The target is the manganese transport regulator from Aerococcaceae.

Target sequence: MTPSKENYLKAIFEMGGGTRHVSNKEITQLLNISGASATEMNIRLEQQGLLHYIPYKGAKLTQSGLDLSIELIRKHRIWEVFLVDVLHYDWSEVHEEADRLEHASSDRLIERLYQFLGQPTQDPHGGTIPVLGSGWTSDNYLPLSSLEEPVKFVIRAFNDQREVLDYADRLGISLNGSYQFIQQEPIDQAYRIMNSQGDELIISLDLAQSIYIELN

Starting nanobody, numbered sequentially rather than by an antibody scheme: DVQLVESGGGSVQAGGSLRLSCAASGRVNENIPYAWFRQAPGKEREFVVAIDFIDDDISYADSVKGRFTISVDNAKDTVYLQMNSLKPEDTAVYYCAAQVYDEDTYRLRDYWGLGTQVTVSS

Predicted complex (target, then binder):
């Protein structure tokens, strides 16, 4: 199935397409589509004024494409907050439901929901709810696996993958939780951390690469 | 990983010029956009300019348009910021930044230099 125009634009934005050209290789790998499908969509969206396509170099969002992409991502992430915080969905299960709701929602509905939720700045996975009009949009968080010496940190985001989120749940680690890195184990390179209650947790190297932190 | 090292900062009188350099190393390629940000004491870090190597698309903040010029030396993996007609309000630590999409983690990651001080006196 060829992805919707909306999901294609969101993917380009999330790969940095507001500030750089995103290659067909990157698009086809992320979306699991053919090169011909990516080229066809790039041409169509360029004709609609939503991106600039340069053959063999890729696609970059125009200002209109950027604004639309930010709007779609904002809707998606606001719905995720509602589904998790109010309706108690598991954070590993919300993506598909939020995607459907995003496509059905008016701007008025989303603004009312945003205010109802207390103007959240992050989704349940730590993803930033973007402010309209910004092209350079990323957080400055480090992967847990980048730590080399004992230090206190706060978990700010997880990769939005079911396996990562389910594993994090089983370990009892949470968004915005405070921890201390103790050491990396020499044999398996796992990360020993301690929660605010003094319990030690062992984080595999693979998981540590999927957890993003801020130093205190 | 991308490593960024700024240089060229210093003190200058209002109306003067400085040229900042940002040497990039590590996993650099033509798909990496570069930017300059600045942070004055007690203020939040603010955007100055960004450049996309592929189409040389340059986006300047309104406060620096016409006075600052970004350029790139691809042979040296170095980004430059030529700052002309400097004003006291341009006083800040200037940071070079690069943004990389990590295909393994599906996240954008920012890389920053340690910054270089620019001081513009009246």
């Amino acid at each position: 199935m060829t992805p919707s125009k909306e999901n294609y634009l969101k993917a380009i934005f999330e790969m940095g397409g507001g500030t750089r050209h995103v290659s067909n290789k990157e698009i086809t790998q992320l979306l699991n589509i053919s090169g011909a499908s990516a080229t066809e969509m790039n041409i169509r969206l360029e004709q609609q004024g939503l991106l600039h396509y340069i053959p063999y170099k890729g696609a970059k969002l125009t200002q209109s494409g950027l604004d639309l992409s930010i709007e779609l991502i904002r809707k998606h992430r606001i719905w995720e907050v509602f589904l998790v915080d109010v309706l108690h969905y598991d954070w590993s299960e919300v993506h598909e439901e939020a995607d459907r709701l995003e496509h059905a929602s008016s701007d008025r509905l989303i603004e009312r929901l945003y205010q109802f939720l207390g103007q959240p700045t992050q989704d349940p996975h730590g993803g930033t709810i973007p402010v309209l009009g910004s092209g350079w949009t990323s957080d400055n968080y480090l992967p847990l696996s980048s730590l080399e010496e004992p230090v206190k940190f706060v978990i700010r985001a997880f990769n939005d993958q079911r396996e990562v989120l389910d594993y994090a749940d089983r370990l009892g680690i949470s968004l915005n939780g405070s921890y201390q890195f103790i050491q990396q184990e020499p044999i398996d390179q796992a990360y020993r951390i301690m929660n605010s209650q003094g319990d030690e947790l062992i984080i595999s190297l693979d998981l540590a690469q999927s957890i993003y932190i801020e130093l205190n | 990983d991308v490593q960024l090292v700024e240089s060229g900062g210093g003190s200058v009188q209002a109306g003067g010029s400085l040229r900042l350099s940002c040497a990039a190393s590590g996993r650099v390629n033509e798909n990496i956009p570069y930017a300059w940000f600045r942070q004055a004491p007690g203020k939040e870090r603010e955007f100055v300019v960004a450049i996309d190597f592929i189409d040389d698309d340059i986006s300047y903040a309104d406060s620096v348009k016409g006075r600052f010029t970004i350029s790139v030396d691809n042979a040296k993996d170095t980004v430059y910021l030529q700052m002309n007609s400097l004003k006291p309000e341009d006083t800040a630590v200037y940071y070079c930044a690069a943004q990389v999409y990590d295909e393994d983690t599906y996240r954008l990651r920012d890389y920053w230099g340690l910054g270089t001080q620019v001081t513009v006196s009246s």

All structures and binding effects described here are computed, and none has been measured.

Problem: What happens when the nanobody's CDR3 takes Y106->S and D110->P?

Solution: This mutant is a better predicted binder and becomes the baseline. S106 gives up tyrosine's contact with target L30. P110 trades hydrogen bonds to target W136 and S138 for packing against T137, whose backbone now hydrogen-bonds to binder Q99. Proline may stiffen the loop usefully, but the two mutations share the credit.

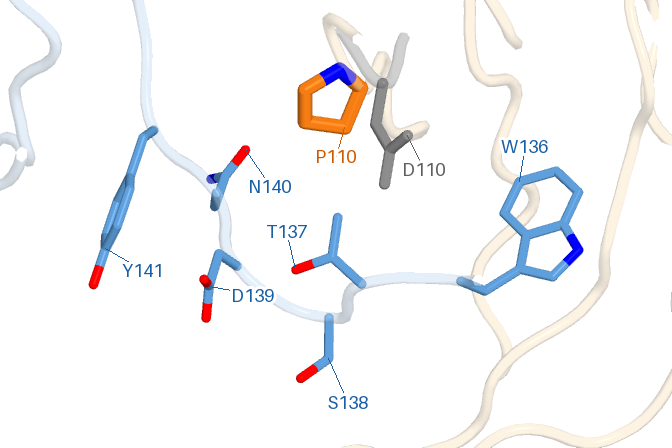
D110->P beside target W136 to Y141, with the old side chain gray, the new one orange and target residues blue. The close-ups each come from a single predicted structure, whose polar contacts are dashed; only those that persist from model to model count as bonds in the text.

Problem: Does E103->D in CDR3 make a difference?

Solution: Predicted affinity is essentially unchanged, so the baseline stays. Aspartate is shorter than glutamate, but it still leaves a negative charge near the target's negative E26.

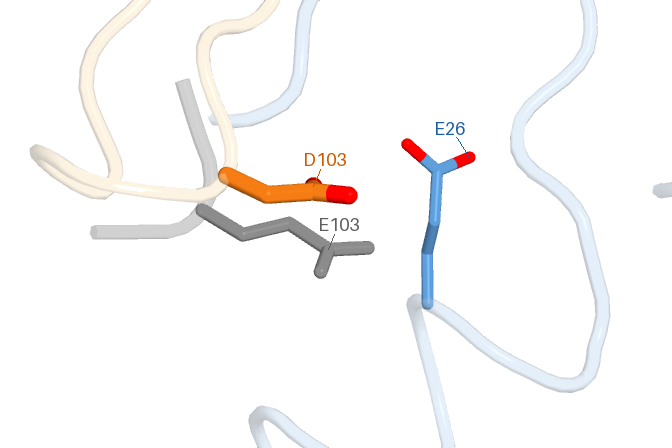
E103->D near target E26.

Problem: How does CDR3 respond to Q99->G, T105->G, S106->Y and R109->F?

Solution: The set is computed to be highly unfavorable and is dropped. No reliable binding pose emerges. In the baseline, Q99 hydrogen-bonds to target T19 and T137 and touches W136, while T105 and R109 meet target Q209 and P143. Two glycines would strip away side-chain contacts and could loosen the loop.

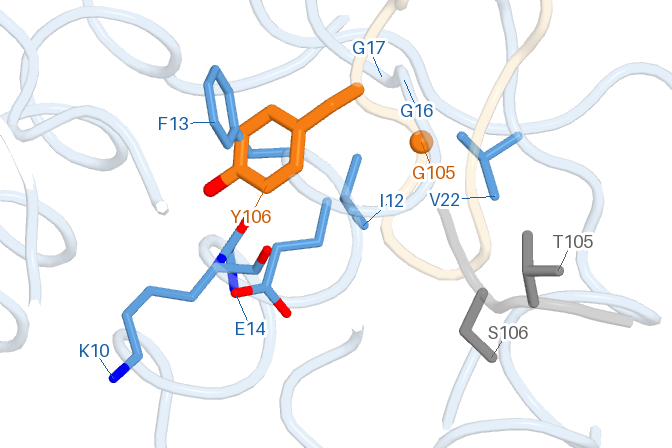
S106->Y and T105->G overlaid on the baseline pose, near target K10, F13 and E14.

Problem: What about Y34->I in CDR1?

Solution: The mutation is expected to enhance affinity and joins the baseline. Either side chain only grazes target W136. Elsewhere, binder L108 gains contact with target M15, while binder P33 and D52 lose packing on target T19 and K60. These shifts do not clearly explain the gain.

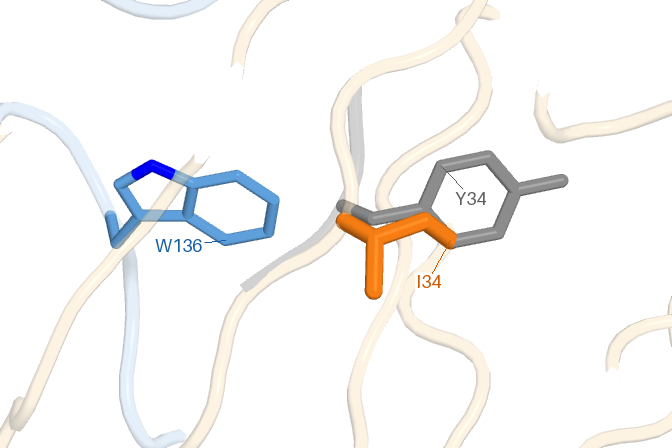
Y34->I near target W136.

Problem: What comes of A35->Y in CDR1 with A98->L in CDR3?

Solution: The pair makes a much poorer predicted binder, with no dependable pose, and is discarded. Baseline A35 rests against target W136, and A98 sits at its fringe. Larger side chains may crowd out the tryptophan, though either mutation could be responsible.

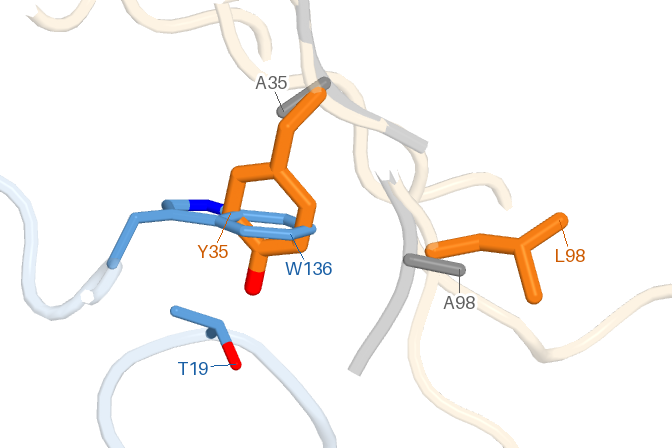
A35->Y and A98->L overlaid on the baseline pose, by target T19 and W136.

Problem: How does D57->Q in CDR2 fare alongside A97->T, Y101->P and S106->Y in CDR3?

Solution: Together they are computed to be favorable, and all four enter the baseline. Q57 replaces a salt bridge to target K60 with a hydrogen bond. T97 packs against target W136, which alanine only brushed. P101 keeps contact with target R20 but releases M15. The restored Y106 lies across target M15, E26, Q29 and L30 and hydrogen-bonds to Q29, a patch suited to a ring with a polar tip.

Binder D104 also gains a hydrogen bond to target Q209, and binder E103 no longer sits close to target E26. No single mutation can claim the improvement.

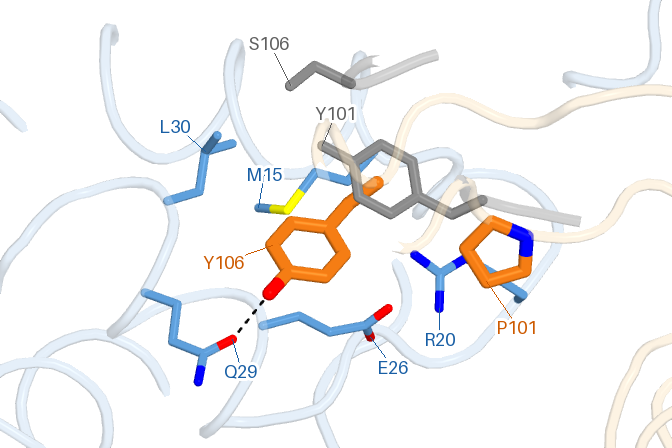
S106->Y and Y101->P by target M15, R20, E26, Q29 and L30, with the old binder overlaid on the new pose.

Problem: What follows from P33->R in CDR1 and Y106->F in CDR3?

Solution: Predicted affinity falls sharply, and the baseline stands. The pose becomes uncertain. P33 had nestled against target R20 and W136, so arginine there could bring both bulk and charge repulsion. Phenylalanine lacks the hydroxyl that lets Y106 hydrogen-bond to target Q29. Either change could matter.

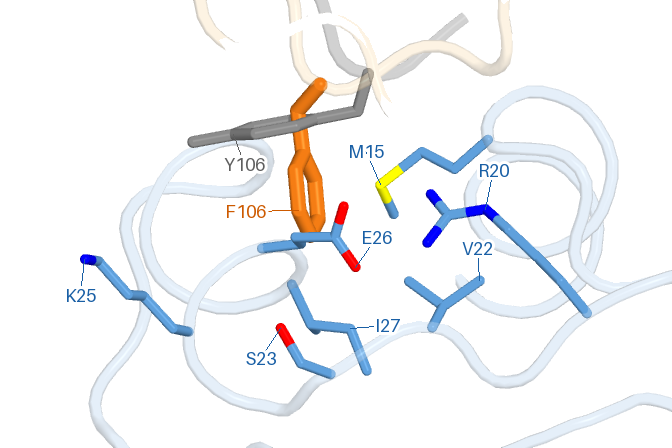
Y106->F overlaid on the baseline pose, near target M15, R20 and E26.

Problem: What is the effect of A50->I in CDR2?

Solution: This one mutation is expected to reduce affinity greatly and is not kept. Alanine packs on target W136, whereas isoleucine meets T19. Binder P33 also loses W136, and framework F37 loses target T137 and S138. The bulkier side chain seems to disturb how the tryptophan's loop is seated.

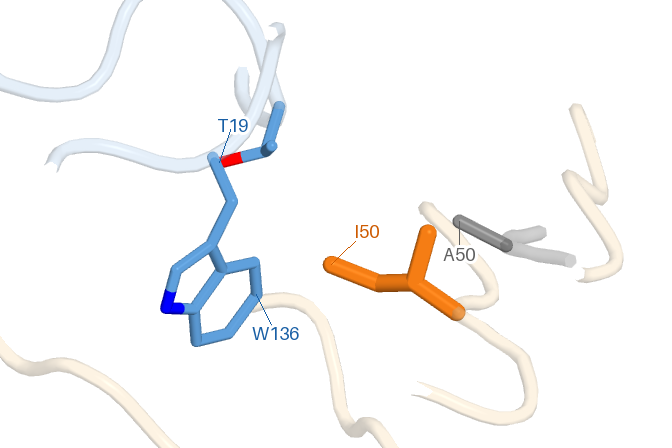
A50->I beside target T19 and W136.

Problem: And A50->G combined with Y106->W?

Solution: The result is a far poorer predicted binder, so neither carries forward. Glycine hardly reaches target W136, and binder T97 loses that contact too. W106 keeps packing on target E26 and Q29 but forfeits M15, L30 and the hydrogen bond. Lost contacts at both sites may contribute.

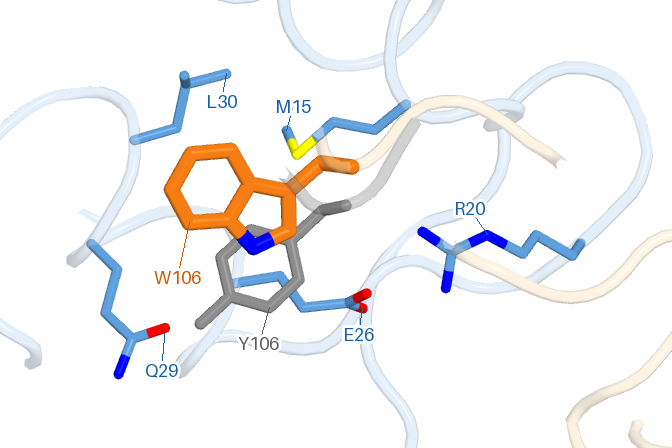
Y106->W among target M15, E26, Q29 and L30.

Problem: How does P110->T in CDR3 compare with the baseline?

Solution: It is computed to be strongly unfavorable, and proline stays. P110 now packs against target N140, while threonine only skims D139 and N140. Framework F37 and F47 lose target T137 and S134, and binder D104 loses its bond to target Q209. Such scattered losses suggest that proline holds CDR3 in a shape the wider interface relies on.

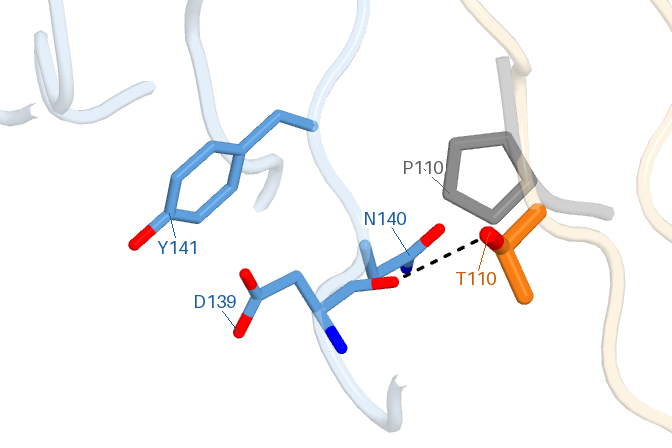
P110->T near target D139, N140 and Y141.

Problem: Where do A50->V and Y106->I leave the design?

Solution: They are expected to reduce affinity and are set aside. V50 touches target T19 and W136, but binder P33 and F37 lose the same contacts as with I50. Of tyrosine's target partners, I106 retains only L30. New contacts, including a salt bridge from binder R107 to target D139, apparently do not compensate.

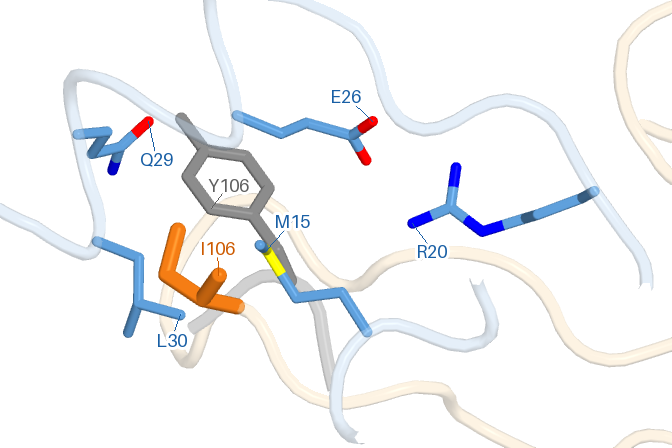
Y106->I among target M15, E26, Q29 and L30.

Problem: What do P101->N and P110->G do in CDR3?

Solution: The mutant is a much poorer predicted binder, leaving the baseline in place. N101 adds hydrogen bonds to target R20 and E26, and framework W112 gains one to the backbone of target D139. G110, however, scarcely meets target N140. Removing two prolines may cost more in loop rigidity than the new bonds repay.

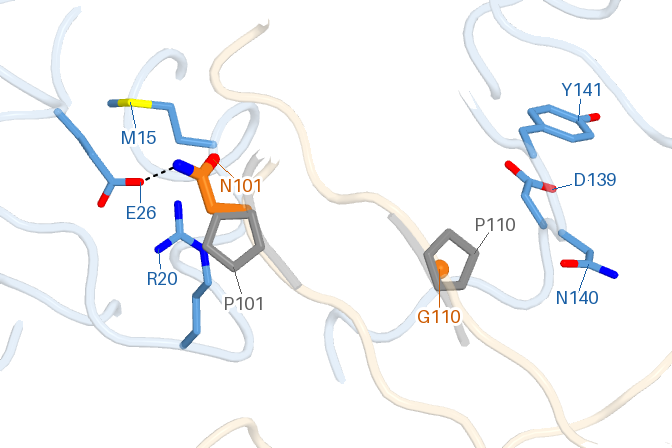
P101->N and P110->G near target R20, E26, D139 and N140.

Problem: What is the outcome of I54->M in CDR2 with Y106->D, R107->N and R109->G in CDR3?

Solution: The combination is computed to be very unfavorable and is dropped. It yields no trustworthy pose. Baseline I54 packs on target H21 and K57, R109 meets target P143, and R107 touches target Y212 and forms a salt bridge with E14. Removing that positive charge and adding an acid near target E26 plausibly hurts, though the causes cannot be separated.

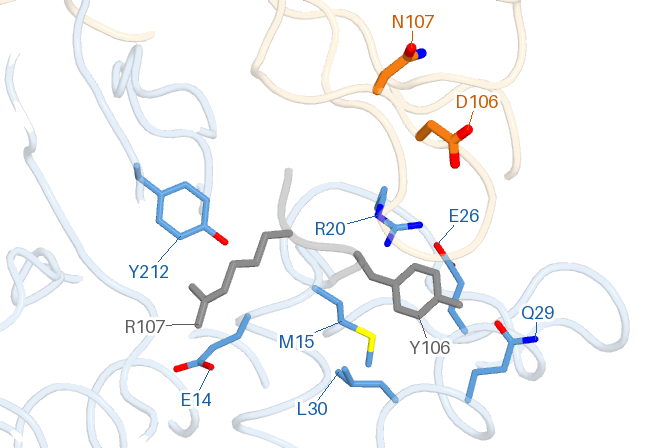
Y106->D and R107->N overlaid on the baseline pose, near target E14, E26 and Y212.

Problem: Does I34->L in CDR1 change anything?

Solution: Predicted binding is about level, and isoleucine remains. The two side chains are similar in size and hydrophobicity, and both make only glancing contact with target W136.

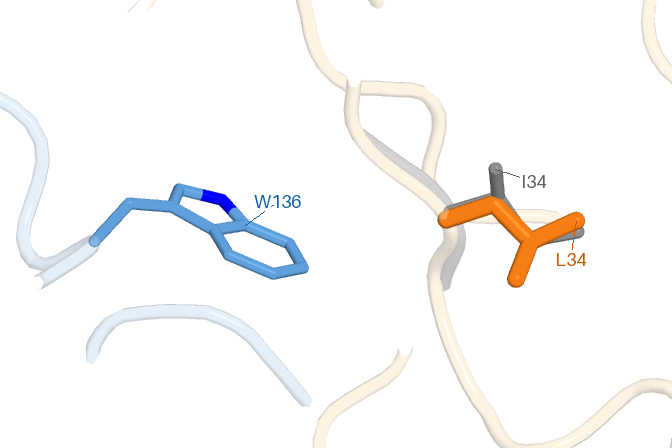
I34->L near target W136.

Problem: How do A35->H, D52->N, Q99->L and L108->P perform across the three CDRs?

Solution: A steep loss of affinity is expected, so none is kept. The modelled pose is unreliable. Histidine may crowd target W136, and asparagine cannot make D52's salt bridge to target K60. Leucine cannot supply Q99's hydrogen bond to the backbone of target T137, while proline replaces a leucine that lay against target G16 and R20. Any of these could contribute.

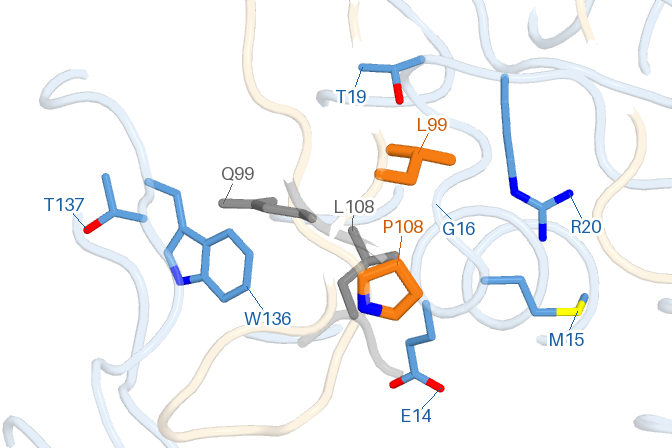
L108->P and Q99->L near target G16, R20, W136 and T137.

Problem: What results from Q99->K, Y106->F, R107->G and R109->F in CDR3?

Solution: This is a far poorer predicted binder with no convincing pose, and the baseline holds. The mutations remove the groups that bond to target Q29 and E14, and replace side chains that met target W136, T137 and P143. Lost polar pairings are a plausible cause, but none is tested alone.

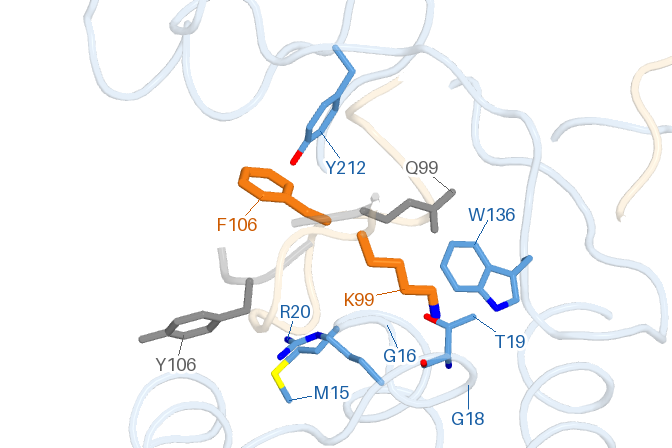
Y106->F and Q99->K overlaid on the baseline pose, near target M15, T19, R20 and W136.

The best design overall carries Y34->I, D57->Q, A97->T, Y101->P and D110->P, with Y106 back in place. It is a far better predicted binder than the start, and its interface is modelled with confidence.

Final sequence: DVQLVESGGGSVQAGGSLRLSCAASGRVNENIPIAWFRQAPGKEREFVVAIDFIDDQISYADSVKGRFTISVDNAKDTVYLQMNSLKPEDTAVYYCTAQVPDEDTYRLRPYWGLGTQVTVSS

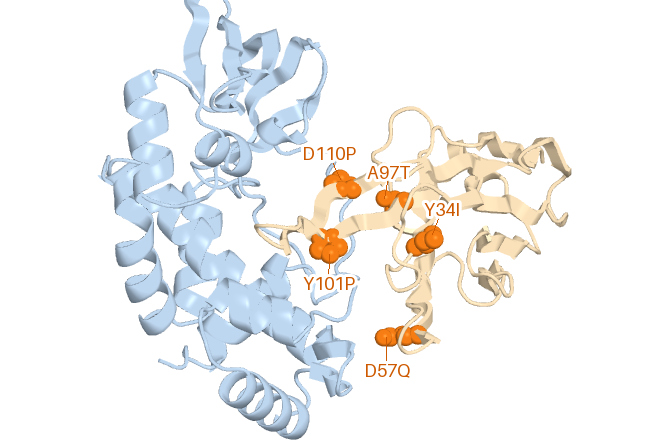
The final complex, with the target pale blue, the binder pale orange and side chains that differ from the start as orange spheres.

The predictions favor a snug pocket around target W136, built from binder P33, A35, F37, F47, A50, T97 and Q99. Compact side chains suit positions 33, 35 and 50, and every mutant that enlarges one fares worse, although only A50->I shows this alone. In CDR3, proline is preferred at 110, while at 34 isoleucine or leucine serves better than tyrosine.

Around that pocket, the favored design places binder Y106 across target M15, E26, Q29 and L30, with P101 and L108 against target R20. Binder Q99 and D104 hydrogen-bond to target T137 and Q209, R107 pairs with target E14, and the acidic D52 and D55 join Q57 at target K60. Most of these preferences rest on combined mutations and remain tentative. The predictions argue against crowding target W136, replacing the CDR3 prolines or stripping away several polar partners at once.